# Shaping a minibinder against steroid Delta-isomerase

The starting design is a helical minibinder of 94 residues that lies against a largely helical face of a bacterial steroid Delta-isomerase.

Target sequence: MTTPALDAWHDLVRRRDASALDDMLADDCVFHSPIVHTPQRGKALSKLYLTGAILLLGGEDFHYVREIVGERDAMLEFRAVVDGIEVNGVDIVRWNDAGKIVDFKVMVRPLKAIHLLHAKMAAQLEKMKALA

Starting design: MSSRSSRSEEIKSYFQQAADSFSDEDEMVLFFVSMAIKAVEEDEDPDFIIEVLEALIEVLEERARSGKSSIDTKSLIKSLRELADERREERRSQ

Backbone model:
Amino acid sequence: MTTPALDAWHDLVRRRDASALDDMLADDCVFHSPIVHTPQRGKALSKLYLTGAILLLGGEDFHYVREIVGERDAMLEFRAVVDGIEVNGVDIVRWNDAGKIVDFKVMVRPLKAIHLLHAKMAAQLEKMKALA
Amino acid sequence: MSSRSSRSEEIKSYFQQAADSFSDEDEMVLFFVSMAIKAVEEDEDPDFIIEVLEALIEVLEERARSGKSSIDTKSLIKSLRELADERREERRSQ
């Protein structure tokens, strides 16, 4: 069983169109980062994190390799290449009866990929500090 | 008492200089997303969070008129405004 939510998500990823998030996410959506422990609550904050994920992971090498779809949940396994390092992860997505995403969790392997993603965030902060 | 106006100008100046230092617009946008995330995650003064978010919005709006990015920054700007408005409402409700 599939839903319009998953079709819209795949279209967003293919087109890298973060503007579509506004209509796809529930107001109470929660985002779970592969790096930061604390869940990010609310549509606005979830959109911010997902925009970052699109920019970081959503290059030409990004694609889904396996999907497990339940009635209100999906696990979407992906592969990407970032700075020559393969990133393998899973988007775990849940939607409500209205077809809006209420929970979005990203998990990543291997450890080297996790370190790379963390370092890219730290490098961005380093640029700010250097300009100060 | 007057330092908030001065702080806002300093924050905007930092982001203007940072934006000018990037040759890749997508890298600049990712940097701004990272700064917004950091501001929101800090358990700090809501006035500071609002000043950071407003500065990011202002710089992004100016750059959208002349720069190019692989994503539509309008949605990002809308998210930053929503976050800033949420912080204003929380401040008023306390």

The binder's helix 2 supplies most of the interface. Its V29, L30, V33, A36, I37 and V40 cover a hydrophobic stretch of the target running from L45 to L56, and its E41 hydrogen-bonds to target Y49. Its S34, M35 and K38 face the target's C-terminal helix at M121, L125 and M128. Helix 4 adds a polar edge, where binder K78 pairs with target D22, and binder S79 and E82 engage target K47.

All structures here are models, and every gain, loss or tie in binding is computed rather than measured. Each candidate is compared with the incumbent, the best design up to that point.

## 1. S21A and F22Y

With S21A and F22Y, predicted affinity is much lower. Neither original residue, at the end of helix 1 and in the following loop, holds a lasting contact with the target. The candidate cannot be placed reliably, so contacts offer no explanation.

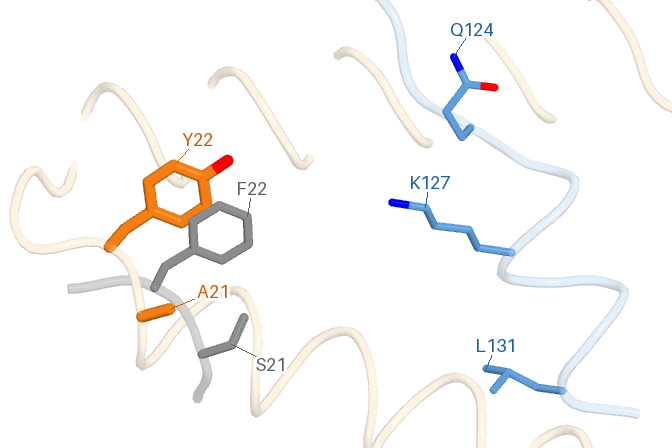
S21A and F22Y near target Q124, K127 and L131, with old side chains gray, new ones orange and target residues blue. The close-ups each come from a single predicted structure, whose polar contacts are dashed; the text goes by what most predictions agree on, which may be fewer bonds.

## 2. M35L and S75A

The candidate carrying M35L and S75A is predicted to bind far more weakly. In the incumbent, M35 lies against target L125 and M128, and S75 against target S19. Branched leucine may fit less well than flexible methionine, but with no trustworthy model of the complex, neither edit can be singled out.

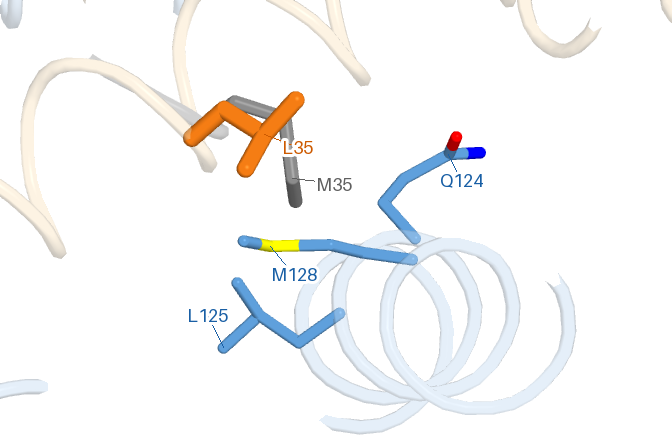
M35L beside target Q124, L125 and M128.

## 3. R4N and F31L

Together, R4N and F31L are predicted to weaken binding greatly. Neither R4, near the N-terminus, nor F31, in helix 2, consistently touches the target. The candidate's placement is uncertain and the loss is unexplained.

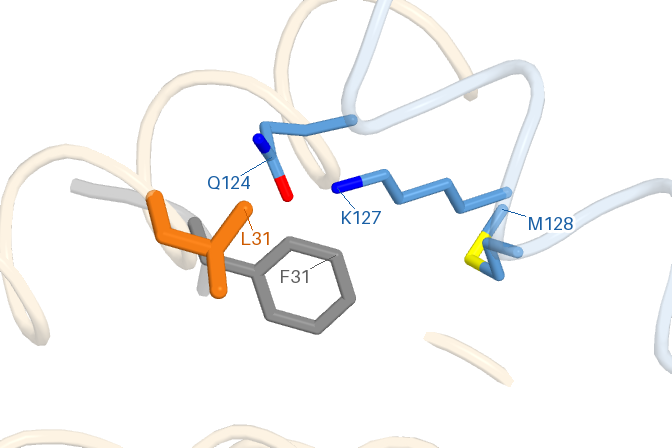
F31L with target Q124, K127 and M128.

## 4. S34N and V40M

S34N and V40M, both in helix 2, leave predicted affinity about the same. N34 keeps the contact with target M121 and adds a hydrogen bond to the backbone of target K120, while M40 meets target L45 as valine did. Binder E44 gains a salt bridge to target K129, and binder M35 loses target M128. The exchange brings no net benefit, and the incumbent stays.

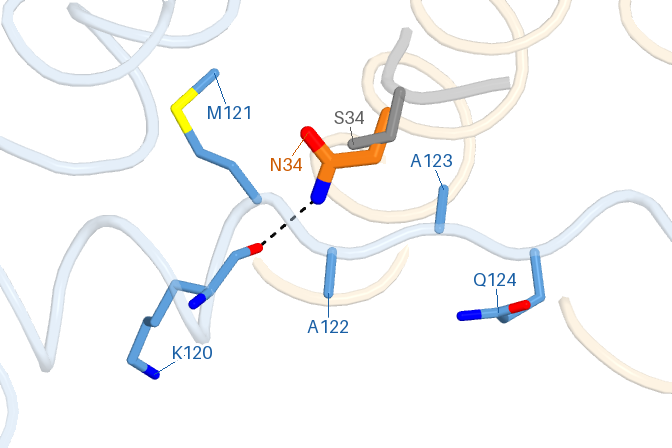
S34N along target residues K120 to Q124.

## 5. F31M and L80I

Predicted affinity is much lower after F31M and L80I. F31 has no regular target partner, and L80, in helix 4, only grazes target L48. No dependable binding mode emerges. The edits might disturb the binder's own packing, but the contacts cannot show that.

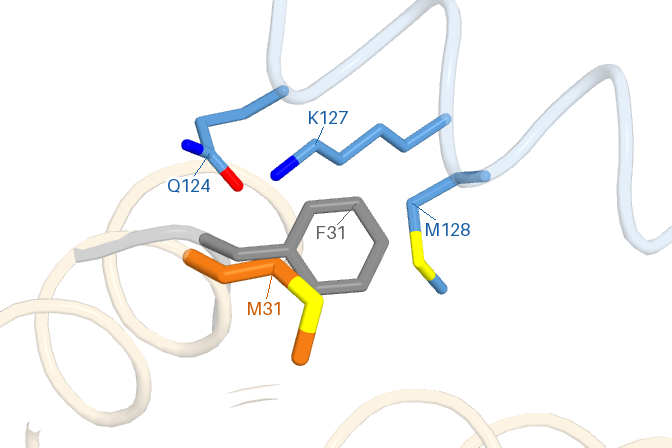
F31M near target Q124, K127 and M128.

## 6. L30V, A36L and E41F

Combining L30V, A36L and E41F is predicted to weaken binding severely. All three are on the binding face of helix 2: L30 covers target G52, L55 and L56, A36 sits against target L48, and E41 bonds to target Y49. Phenylalanine cannot keep that hydrogen bond, valine may fall short, and leucine may crowd its neighbour. The complex is too uncertain to separate these possibilities.

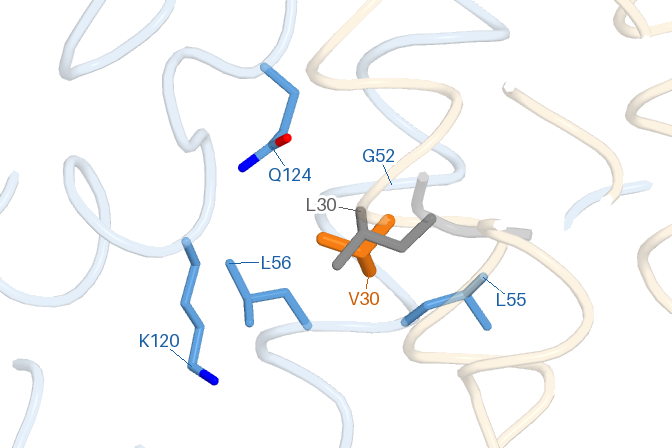
L30V with target G52, L55, L56, K120 and Q124.

## 7. D26E and V29Q

With D26E and V29Q, the candidate is predicted to bind about as tightly as the incumbent, which stays. Both helix 2 positions still touch target L55, and the longer E26 reaches a salt bridge with target R16. Possibly offsetting this, binder D72 comes close to the like-charged target D17, and binder S79 loses its hydrogen bond to target K47.

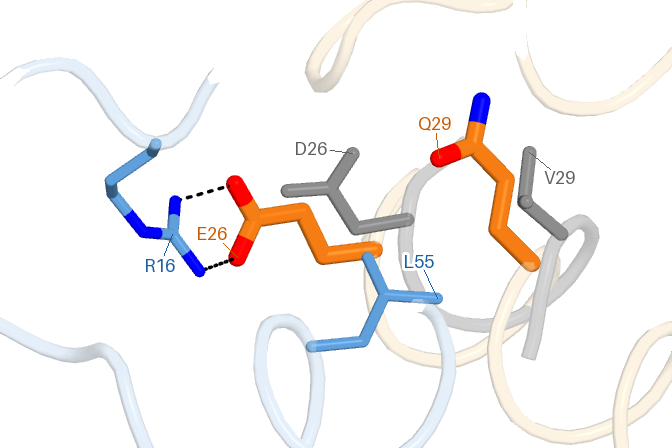
D26E and V29Q beside target R16 and L55.

## 8. S34V and S79T

S34V and S79T are predicted to strengthen binding. Where S34 touches only target M121, V34 also reaches Q124 and L125. In helix 4, T79 gives up serine's hydrogen bond to target K47 and nestles against target A44, K47 and L48. Both edits add nonpolar surface beside hydrophobic residues, a plausible source of the gain, though their shares are unknown. Binder Y14 also picks up target L131, and binder S21 bonds to target K127. This candidate becomes the incumbent.

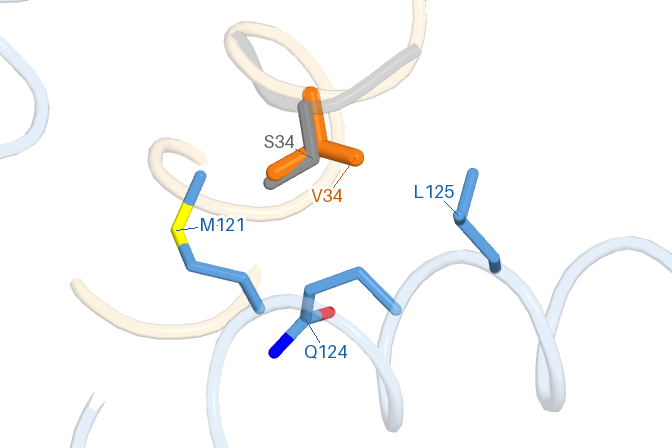
S34V against target M121, Q124 and L125.

## 9. S21L, E27D and I37V

The candidate with S21L, E27D and I37V is predicted to bind much more weakly. L21 cannot make serine's hydrogen bond to target K127, and D27 loses a marginal touch on target Q124. V37 keeps isoleucine's partners, target L48 and Y49. Binder F31 and M35 also lose target K127 and L125 respectively, suggesting a looser hold on the C-terminal helix.

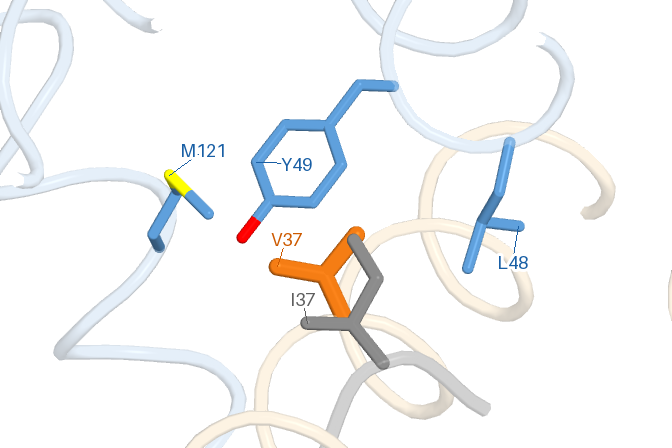
I37V with target L48, Y49 and M121.

## 10. S21M, F22W and D26L

For S21M, F22W and D26L, predicted affinity is far lower. M21 drops the bond to target K127, residue 22 moves from target K127 to Q124, and L26 stays on target L55. Binder L30, F31 and V34 each lose a contact with the C-terminal helix. Alanine, leucine and methionine at binder position 21 have now all accompanied large losses, though never as lone edits.

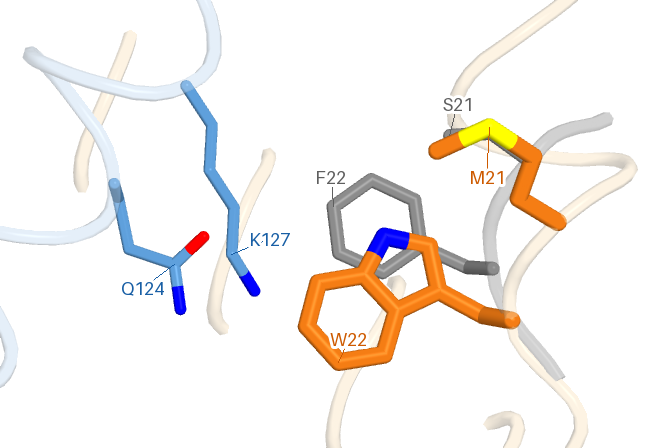
S21M and F22W near target Q124 and K127.

## 11. E27D, I37V and D72N

Predicted affinity is higher with E27D, I37V and D72N. D27 sits clear of the target, and V37 again retains target L48 and Y49. In helix 4, D72 has no stable partner, whereas N72 hydrogen-bonds to the backbone of target R16 and A18. A neutral amide probably suits this spot beside target D17 better than a carboxylate does. All three edits pass into the new incumbent.

Candidate 9 shares E27D and I37V, so the contrast points to D72N helping, S21L hurting, or both. The bond from binder S21 to target K127 disappears here too, so any value of that serine probably goes beyond this bond.

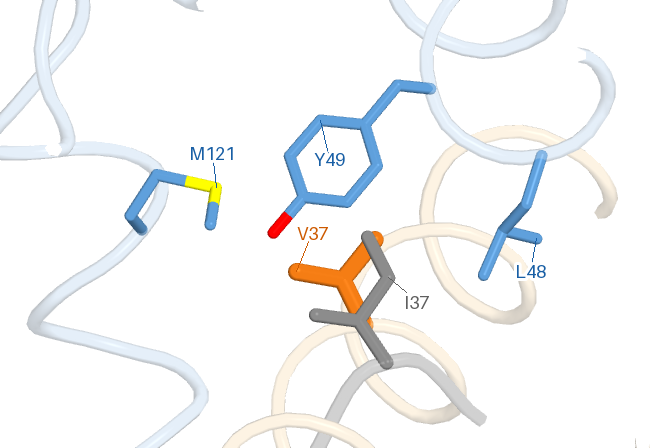
I37V beside target L48, Y49 and M121.

## 12. F31L, I71K and S75A

F31L, I71K and S75A make little difference to predicted affinity, and the incumbent stays. L31 touches target Q124 as F31 does, and A75 keeps target S19. K71 loses target S19 and remains against D17, without forming a salt bridge. F31L and S75A are thus tolerated here, so the losses in candidates 2 and 3 may reflect their companion edits or the earlier background.

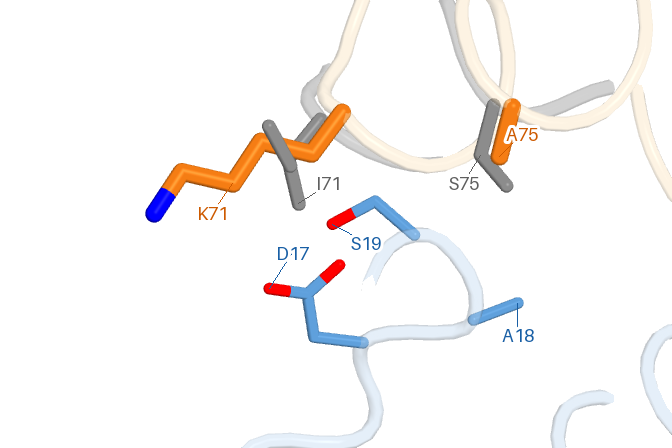
I71K and S75A near target D17, A18 and S19.

## 13. I11V and F32N

The pair I11V and F32N is predicted to weaken binding. Neither original residue has a steady partner on the target; V11 now meets target L131, and N32 brushes target Q124. The binder shifts position: its D26 and V29 leave target L55 as D27 takes their place, and its Y14 leaves target L131. Trimming hydrophobic side chains may alter how helices 1 and 2 support each other.

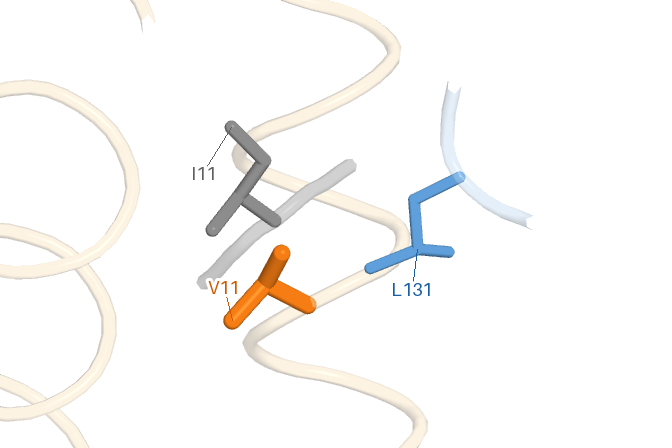
I11V next to target L131.

## 14. D26E, L30K and E82F

With D26E, L30K and E82F, the candidate is predicted to bind more weakly. E26 again pairs with target R16, but K30 puts a positive charge near that arginine and loses leucine's contact with target G52, while keeping L55 and L56. F82 rests on target A44, escaping a like charge at target D22 but forfeiting the salt bridge to target K47. Since D26E is tolerated in candidate 7, the other two edits are the likelier causes.

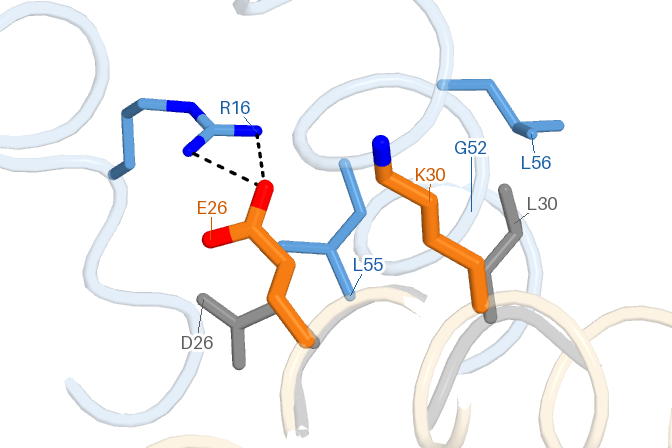
D26E and L30K with target R16, G52, L55 and L56.

## 15. A39K, F48L and E86K

Predicted affinity is lower after A39K, F48L and E86K. Binder F48, in helix 3, and E86, in helix 4, only skim target A132 and A44 respectively, and none of the new side chains engages the target. Such small contact changes hardly account for the result; an effect on the binder's fold or charge is possible.

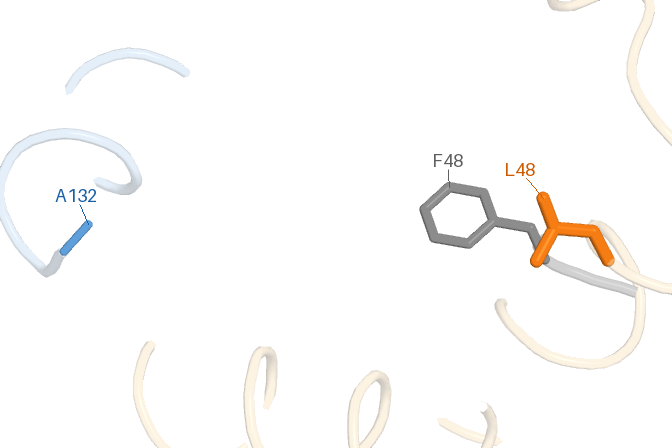
F48L near target A132.

## 16. F31L and K38I

F31L and K38I leave predicted binding essentially unchanged. L31 again keeps target Q124. I38 retains lysine's partners, target M121 and L125, and adds Q124 and M128, but binder V34 loses target M121 and binder M35 loses target Q124. Contact seems to be redistributed along helix 2, and the incumbent stays.

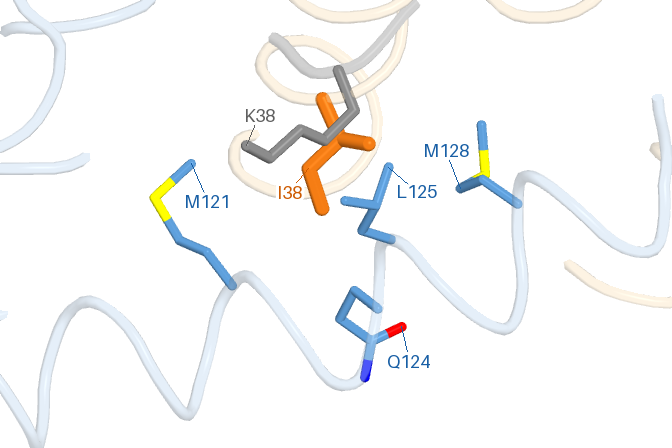
K38I against target M121, Q124, L125 and M128.

## What this target wants

The best design is candidate 11, which carries E27D, S34V, I37V, D72N and S79T. It is predicted to bind far more tightly than the starting design, and its interface is modelled with confidence.

Final design: MSSRSSRSEEIKSYFQQAADSFSDEDDMVLFFVVMAVKAVEEDEDPDFIIEVLEALIEVLEERARSGKSSINTKSLIKTLRELADERREERRSQ

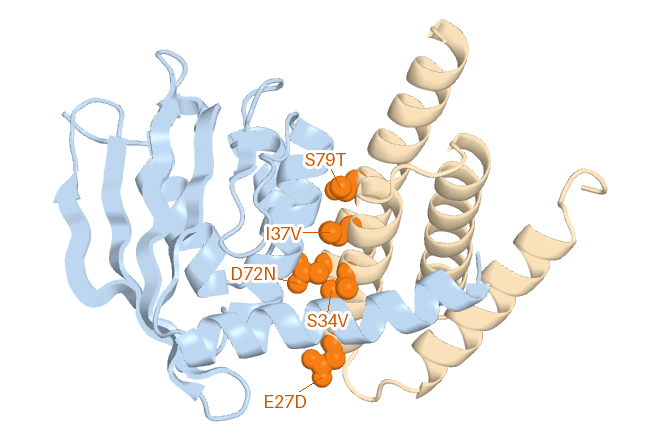
The final complex, with the target pale blue, the binder pale orange and side chains that differ from the start as orange spheres.

The predictions favor a hydrophobic face on helix 2: binder L30 over target G52, L55 and L56, with compact V33, A36 and V37 around target L48. Binder V34 and the aliphatic stem of K38 cover target M121 and its neighbours, while T79 and L83 close over target L48 from helix 4. At the rim they favor matched polar groups: neutral N72 against the backbone of target R16 and A18, E41 with target Y49, K78 with target D22, and E82 with target K47.

Binder positions 26, 29, 31, 38, 40, 71 and 75 accept some variation with little predicted change. The results argue against a positive charge near target R16, an acid beside target D17, aromatic replacements for E41 or E82, and nonpolar replacements for S21. They also suggest caution with residues such as binder F32 and F48, which may support the fold. Because every edit comes with others, these preferences remain inferences from combinations.